User: How does a nanobody grip a surface where tyrosine, leucine and proline lie beside charged glutamates? The target is the peptidoglycan-associated lipoprotein Pal from Verrucomicrobiota, possibly just one domain of it.

Target sequence: MGEYALSDVDGLPADGDRSVVDPVYFAYDSSQVNPEEAGKVEKVAELLNKNKWQGVIVEGHTDERGSREYNLALGERRALAVRDYLISLGVDPSKIQTKSYGEEMPDNMGHDESAWRANRRAVFAMY

Starting nanobody: QVQLQESGGGLVQAGGSLRLSCVASGRTISDDVMVWFRQAPGKERKFVAAIRGSWTNYAESVKGRFTISRDNAKNTVHLQMNSLKPEDTAVYYCHSLDLANWIHYWGKGTQVTVSS

Predicted starting complex, target first:
Amino acid sequence: MGEYALSDVDGLPADGDRSVVDPVYFAYDSSQVNPEEAGKVEKVAELLNKNKWQGVIVEGHTDERGSREYNLALGERRALAVRDYLISLGVDPSKIQTKSYGEEMPDNMGHDESAWRANRRAVFAMY
Amino acid sequence: QVQLQESGGGLVQAGGSLRLSCVASGRTISDDVMVWFRQAPGKERKFVAAIRGSWTNYAESVKGRFTISRDNAKNTVHLQMNSLKPEDTAVYYCHSLDLANWIHYWGKGTQVTVSS
Repeated sequence: MGEYALSDVDGLPADGDRSVVDPVYFAYDSSQVNPEEAGKVEKVAELLNKNKWQGVIVEGHTDERGSREYNLALGERRALAVRDYLISLGVDPSKIQTKSYGEEMPDNMGHDESAWRANRRAVFAMY
Repeated sequence: QVQLQESGGGLVQAGGSLRLSCVASGRTISDDVMVWFRQAPGKERKFVAAIRGSWTNYAESVKGRFTISRDNAKNTVHLQMNSLKPEDTAVYYCHSLDLANWIHYWGKGTQVTVSS
């Protein structure tokens, strides 16, 4: 089985698999990876260490509250926190990319706490 | 005051073994991610091995030769290093990650020198 090629459709990695490990969820206005979420990051580290995967894109997201500029930065901070943990777990930094979508790609379009919780996340796109 | 103290380094011939220990004080490390890193002269620190609970992970260059373990009763993490090679020569650092507070702690390091 050869190396998977990513195809670039609309600026997203079309062939990246976001279903391998569930997202890391964050508290409001926080970029801290809580202990309950740590196992998700550890699973990604295991998968990358086995060399089946070329790498991971860690995609940071926020809920809608706050300015778009603030949320772009918060999404980046979330992605970087996950990257820092992956590096601490032994993942080669060259295998990790980060991207922030801020509030622009909600998983839930609602305007209440249940929607906001679903949107405060870092998503793993394995490739 | 949290402190990590490494010991067990030294000079050893290629093919030999060493056992490093890292004793923590000031907090209990049983729930932490404990990591060994190493740094050769003029190079960046590189990951060696990690342990959290029963989960372990190793750099490819040490897999099968090194074993990380912990003794929670003594608040200590060990690195058993077998089949040592000259390229294993480095300062070895113990590192603790407190997941609840996201705080990183570093030891002062212990020198390992492997002669050919």

Advisor: It has to cover the nonpolar side chains while leaving the charges with water or a partner. Every structure and binding outcome here is a computed prediction, not a measurement. Numbering runs sequentially along each chain, without an antibody scheme.

At the start, the binder's V33 in CDR1 and L97, L99 and W102 in CDR3 gather around target Y85. From CDR2, R52 pairs with target E42, while W55 lies against target E42, E46 and L89.

User: What does L99S/N101S do in the first round?

Advisor: It ranks worse than the start. In CDR3, L99 rests on target P35 and Y85, while N101 only grazes target Q32. The variant has no reliable predicted placement. Serine may be too small and polar to replace leucine, but the two changes cannot be separated.

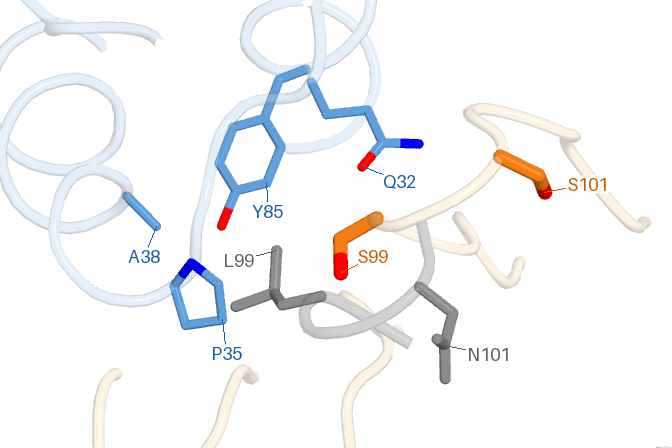
L99S/N101S near target Q32, P35, A38 and Y85, with old side chains gray, new ones orange and target residues blue. Dashes in these pictures mark polar contacts in a single prediction; the text goes by what most predictions agree on, which may be fewer bonds.

User: What about R52S/L99H?

Advisor: This pair is expected to be a weaker binder than the start. It removes the salt bridge to target E42 and puts a polar ring where leucine meets target P35 and Y85. Either could matter, and the new contacts are uncertain.

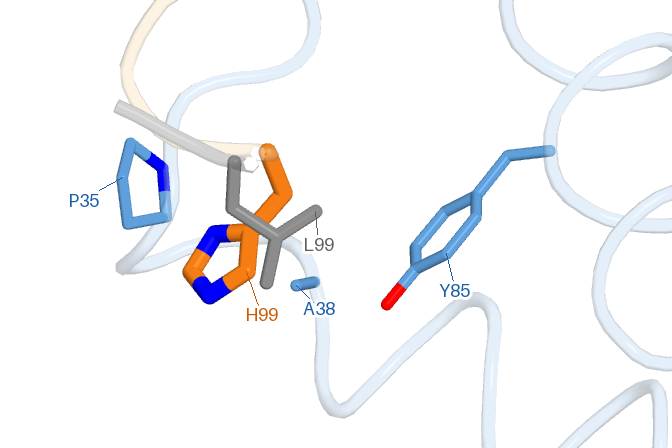
L99H overlaid on the earlier pose, beside target P35, A38 and Y85.

User: And L99Y alone?

Advisor: L99Y ranks worse, with no dependable binding geometry. Tyrosine offers plenty of surface for packing, but its long, rigid ring probably fits poorly where leucine sits against target P35 and Y85.

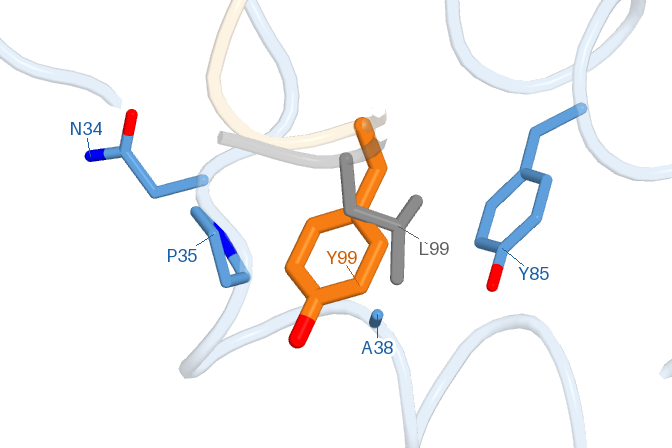
L99Y laid onto the earlier pose, near target N34, P35, A38 and Y85.

User: How does R52M/W102M fare?

Advisor: It ranks worse than the start. Methionine can reproduce neither the charge pairing of R52 with target E42 nor the broad face that W102 lays on target V33 and Y85. The variant's placement is unclear, as is each change's share of the loss.

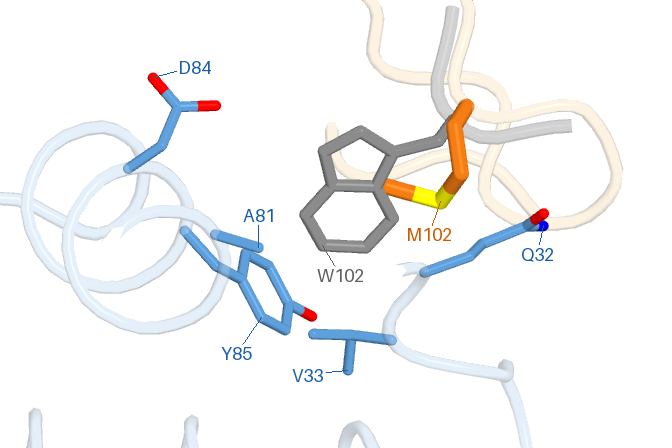
W102M superimposed on the earlier pose, with target Q32, V33, D84 and Y85.

User: What happens with L99E?

Advisor: The prediction is a weaker binder, with no settled pose. A carboxylate facing target P35 and Y85 would shed water without gaining a countercharge, which plausibly makes it a poor substitute for leucine.

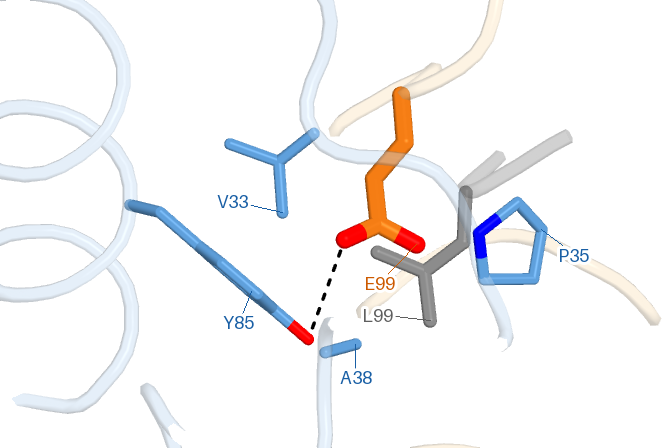
L99E beside target V33, P35, A38 and Y85.

User: And V35W/W102A?

Advisor: That variant ranks worse. Binder V35 in CDR1 just brushes target S88, so tryptophan might crowd that spot, while alanine removes the ring covering target V33 and Y85. Without a trustworthy pose, both explanations remain open.

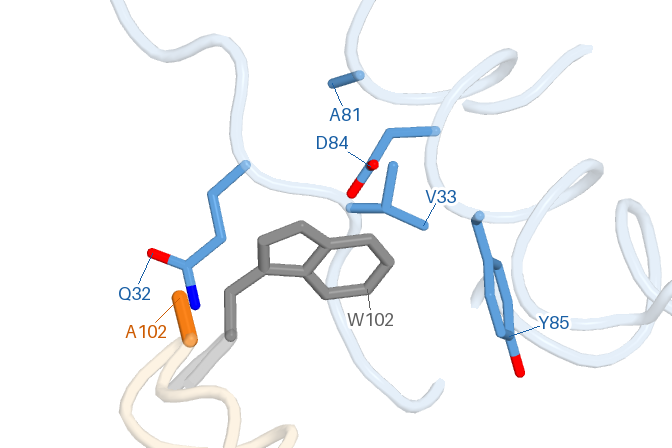
W102A overlaid on the earlier pose, near target V33, A81, D84 and Y85.

User: What comes of L97D/N101Q?

Advisor: It ranks worse, so the starting design remains the current lead. Aspartate brings charge to a position that lies on target Y85, and glutamine lengthens a side chain skimming target Q32. The charge seems the likelier problem, though it is not isolated and the new contacts are unresolved.

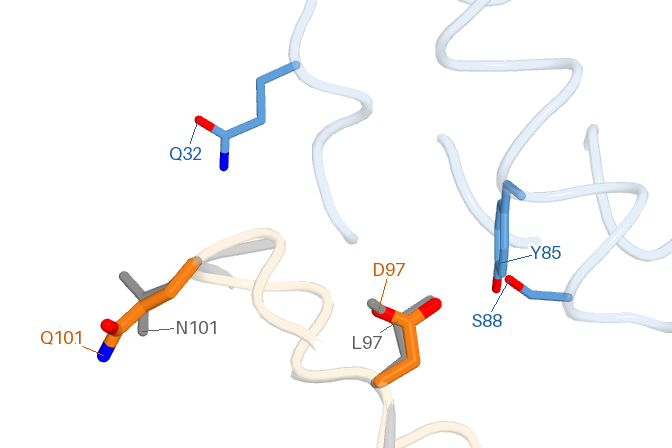
L97D/N101Q laid onto the earlier pose, with target Q32, Y85 and S88.

User: How about Y58F?

Advisor: The ranking is about the same, and the change is not kept. Y58 in CDR2 hardly reaches target N49, while F58 hydrogen-bonds to it through the backbone. That bond needs no particular side chain, so the hydroxyl appears dispensable.

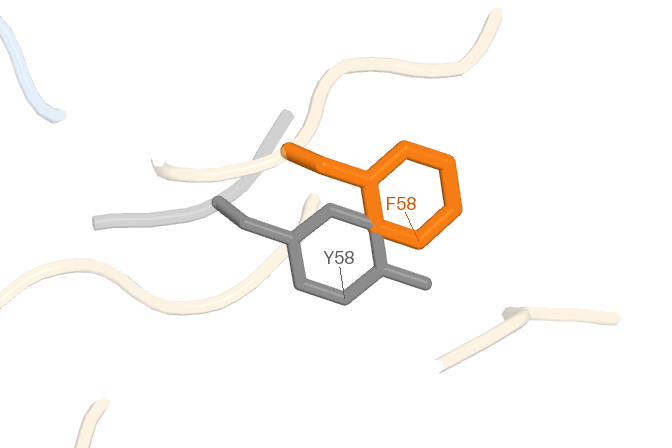
Y58F, with no target residue close enough to be drawn.

User: What does W55F do?

Advisor: W55F ranks better and becomes the current lead. Phenylalanine keeps the packing against target E42, E46 and L89 but gives up tryptophan's hydrogen bond to E46. Elsewhere, binder N57 now rests against target N49, and binder K63 hydrogen-bonds to that same residue. The smaller ring may let CDR2 settle more comfortably along the target helix.

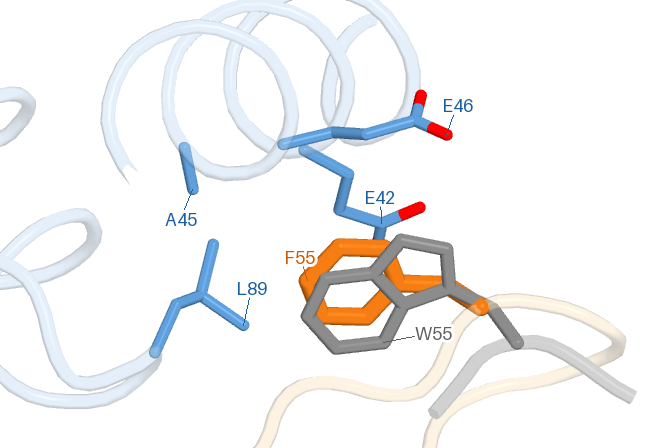
W55F beside target E42, A45, E46 and L89.

User: And R52V on that lead?

Advisor: It is expected to be a far weaker binder. Arginine both lies against target E42 and forms a salt bridge with it, whereas the valine variant cannot be placed reliably. This single change suggests that the position needs charge, reach or both.

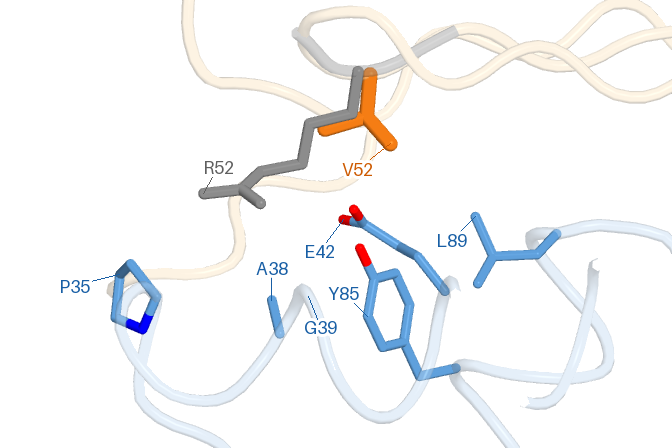
R52V near target A38, G39, E42 and L89.

User: What about R52N?

Advisor: This ranks far worse than the current lead, again without a clear pose. Asparagine can form hydrogen bonds, but it is short and neutral, so polarity alone apparently cannot replace the pairing with target E42.

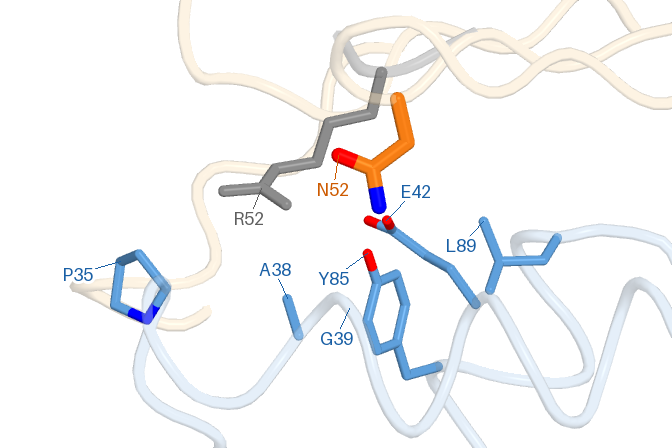
R52N superimposed on the earlier pose, near target A38, G39, E42 and L89.

User: How does the round with I29V/L99I go?

Advisor: The pair ranks better, and both changes join W55F in the current lead. In the previous lead, L99 packs only against target Y85; I99 also reaches target P35. Binder V33 and A50 gain contact with target L89, while the bond from binder K63 to target N49 disappears.

Position 29 in CDR1 has no persistent target contact before or after. Isoleucine's branching is therefore the more direct explanation, but an indirect effect of I29V cannot be excluded.

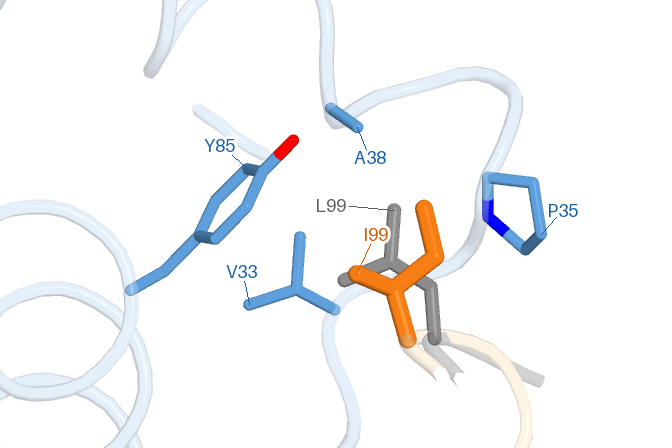
L99I beside target V33, P35, A38 and Y85.

User: What is the result of D31H/W102L?

Advisor: A far weaker binder is predicted. W102 in the current lead covers target Q32, V33 and Y85, but leucine meets only target A81. A new contact between binder L97 and target S88 does not compensate. In CDR1, D31 grazes target P35 and histidine makes no lasting contact. Losing the large ring probably matters, although D31H may contribute.

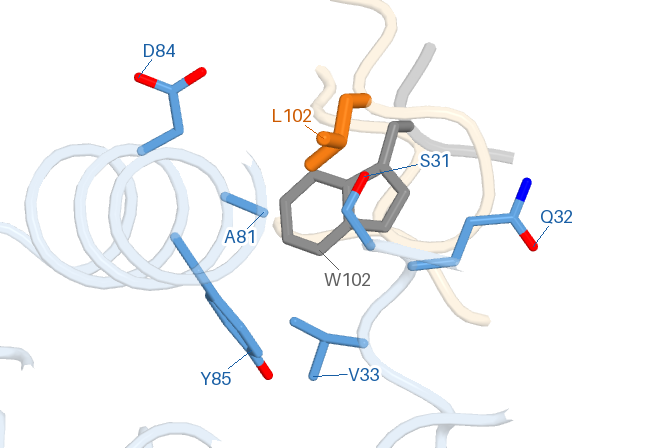
W102L with target Q32, V33, A81 and Y85.

User: And F55W?

Advisor: Restoring tryptophan ranks far worse. F55 now lies against target E42, A45, E46 and L89, and the larger ring leaves no convincing pose. This agrees with the earlier round, suggesting that fit counts for more here than a possible hydrogen bond.

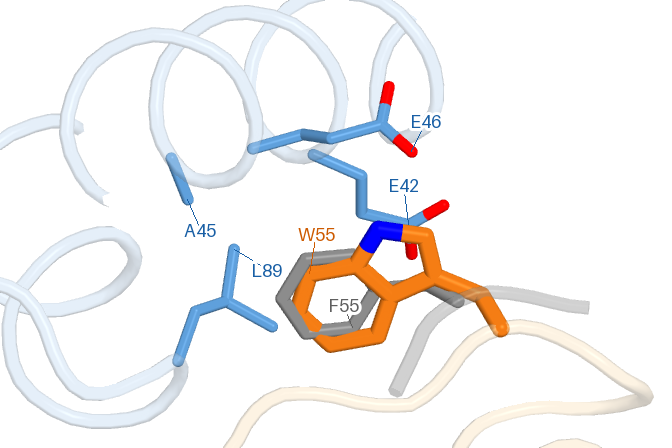
F55W near target E42, A45, E46 and L89.

User: What does F55K give?

Advisor: It gives a design expected to be a far weaker binder, with uncertain contacts. Lysine might look suited to target E42 and E46, but glutamates also have nonpolar stems. Together with target A45 and L89, these seem to form a surface that prefers a compact ring to a flexible, charged chain.

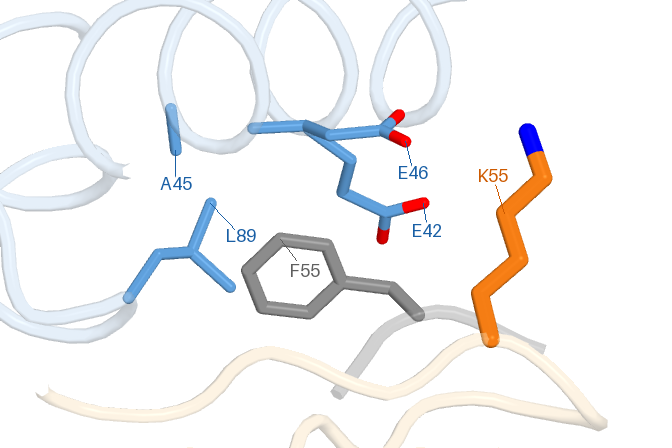
F55K beside target E42, A45, E46 and L89.

User: How does D31I compare?

Advisor: It ranks worse than the current lead. Aspartate's glancing touch on target P35 gives way to no consistent contact. So small a difference does not really explain the result.

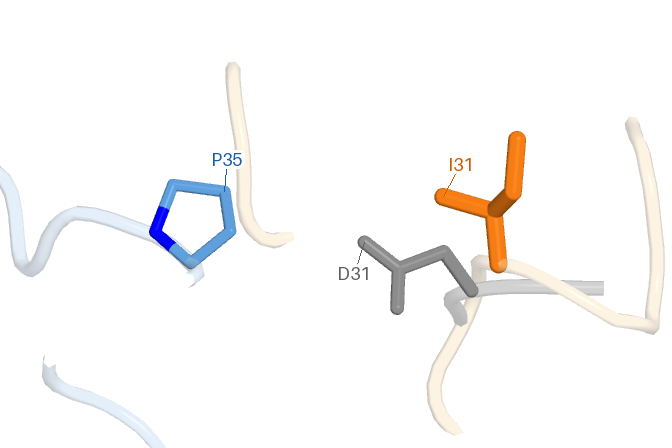
D31I with target P35.

User: What about V33L in the binder?

Advisor: V33L ranks far better and is carried forward. Valine in this CDR1 position touches target Y85 and L89; leucine keeps both and adds target S88. Binder I99 also gains target A38, while binder A50 loses target L89. The extra carbon plausibly fills space along the helix without burying a polar group.

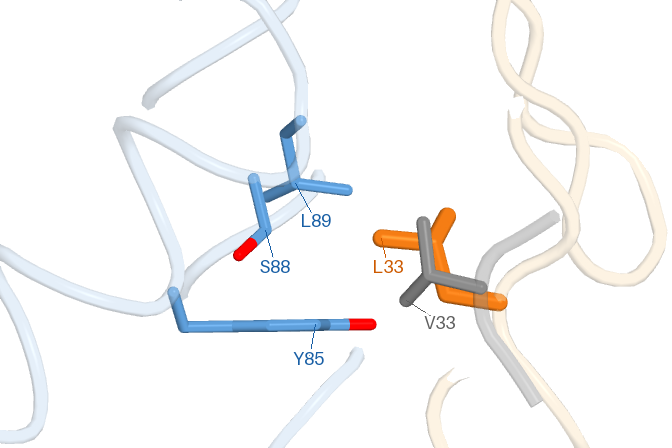
V33L beside target Y85, S88 and L89.

User: And I99K?

Advisor: That ranks far worse and is not kept. Isoleucine nestles against target P35, A38 and Y85, whereas the lysine variant has no well-defined placement. As with glutamate earlier, a charge seems unwelcome on this nonpolar patch.

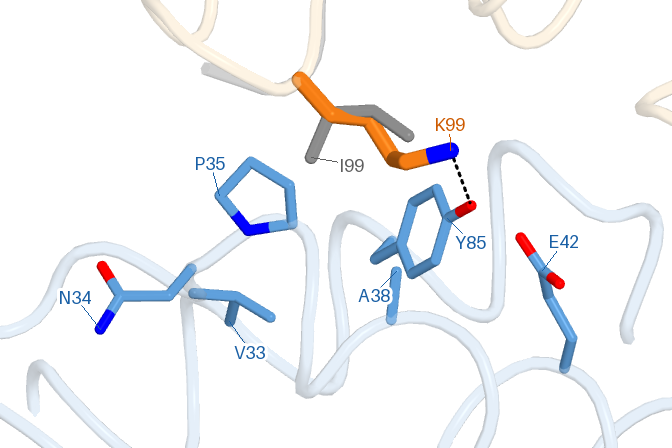
I99K near target P35, A38, E42 and Y85.

User: Which design is best overall?

Advisor: It is I29V/V33L/W55F/L99I, which is expected to be a far stronger binder than the start and has a confidently predicted interface.

Final nanobody: QVQLQESGGGLVQAGGSLRLSCVASGRTVSDDLMVWFRQAPGKERKFVAAIRGSFTNYAESVKGRFTISRDNAKNTVHLQMNSLKPEDTAVYYCHSLDIANWIHYWGKGTQVTVSS

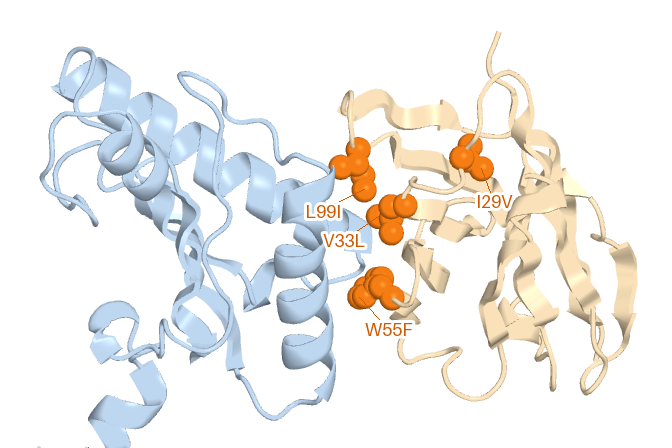
The whole final complex, with the target pale blue, the binder pale orange and side chains that differ from the start as orange spheres.

User: So what does this target want from a binder?

Advisor: The predictions favor closely fitted nonpolar side chains around target Y85 and L89. That means leucine at binder position 33, phenylalanine at 55, and a branched aliphatic residue such as isoleucine at 99, facing target P35 and A38. Binder L97 and W102 complete the cover of Y85 and look worth keeping, though they are altered only in paired changes.

Among polar contacts, the predictions favor arginine at binder position 52, opposite target E42. The modelled interface also has hydrogen bonds from binder N57 to target N49 and the L89 backbone, and from the binder's A100 backbone to target Q32. The binder's framework residue F47 rests on target L89 and G90. No round tests N57, A100 or F47.

The changes to avoid in the binder are short neutral residues at 52, tryptophan or lysine at 55, tyrosine or either charge at 99, and isoleucine at 31. Extra bulk or opposite charge alone is not enough: the predictions favor side chains sized to the nonpolar surface, with the salt bridge to target E42 intact.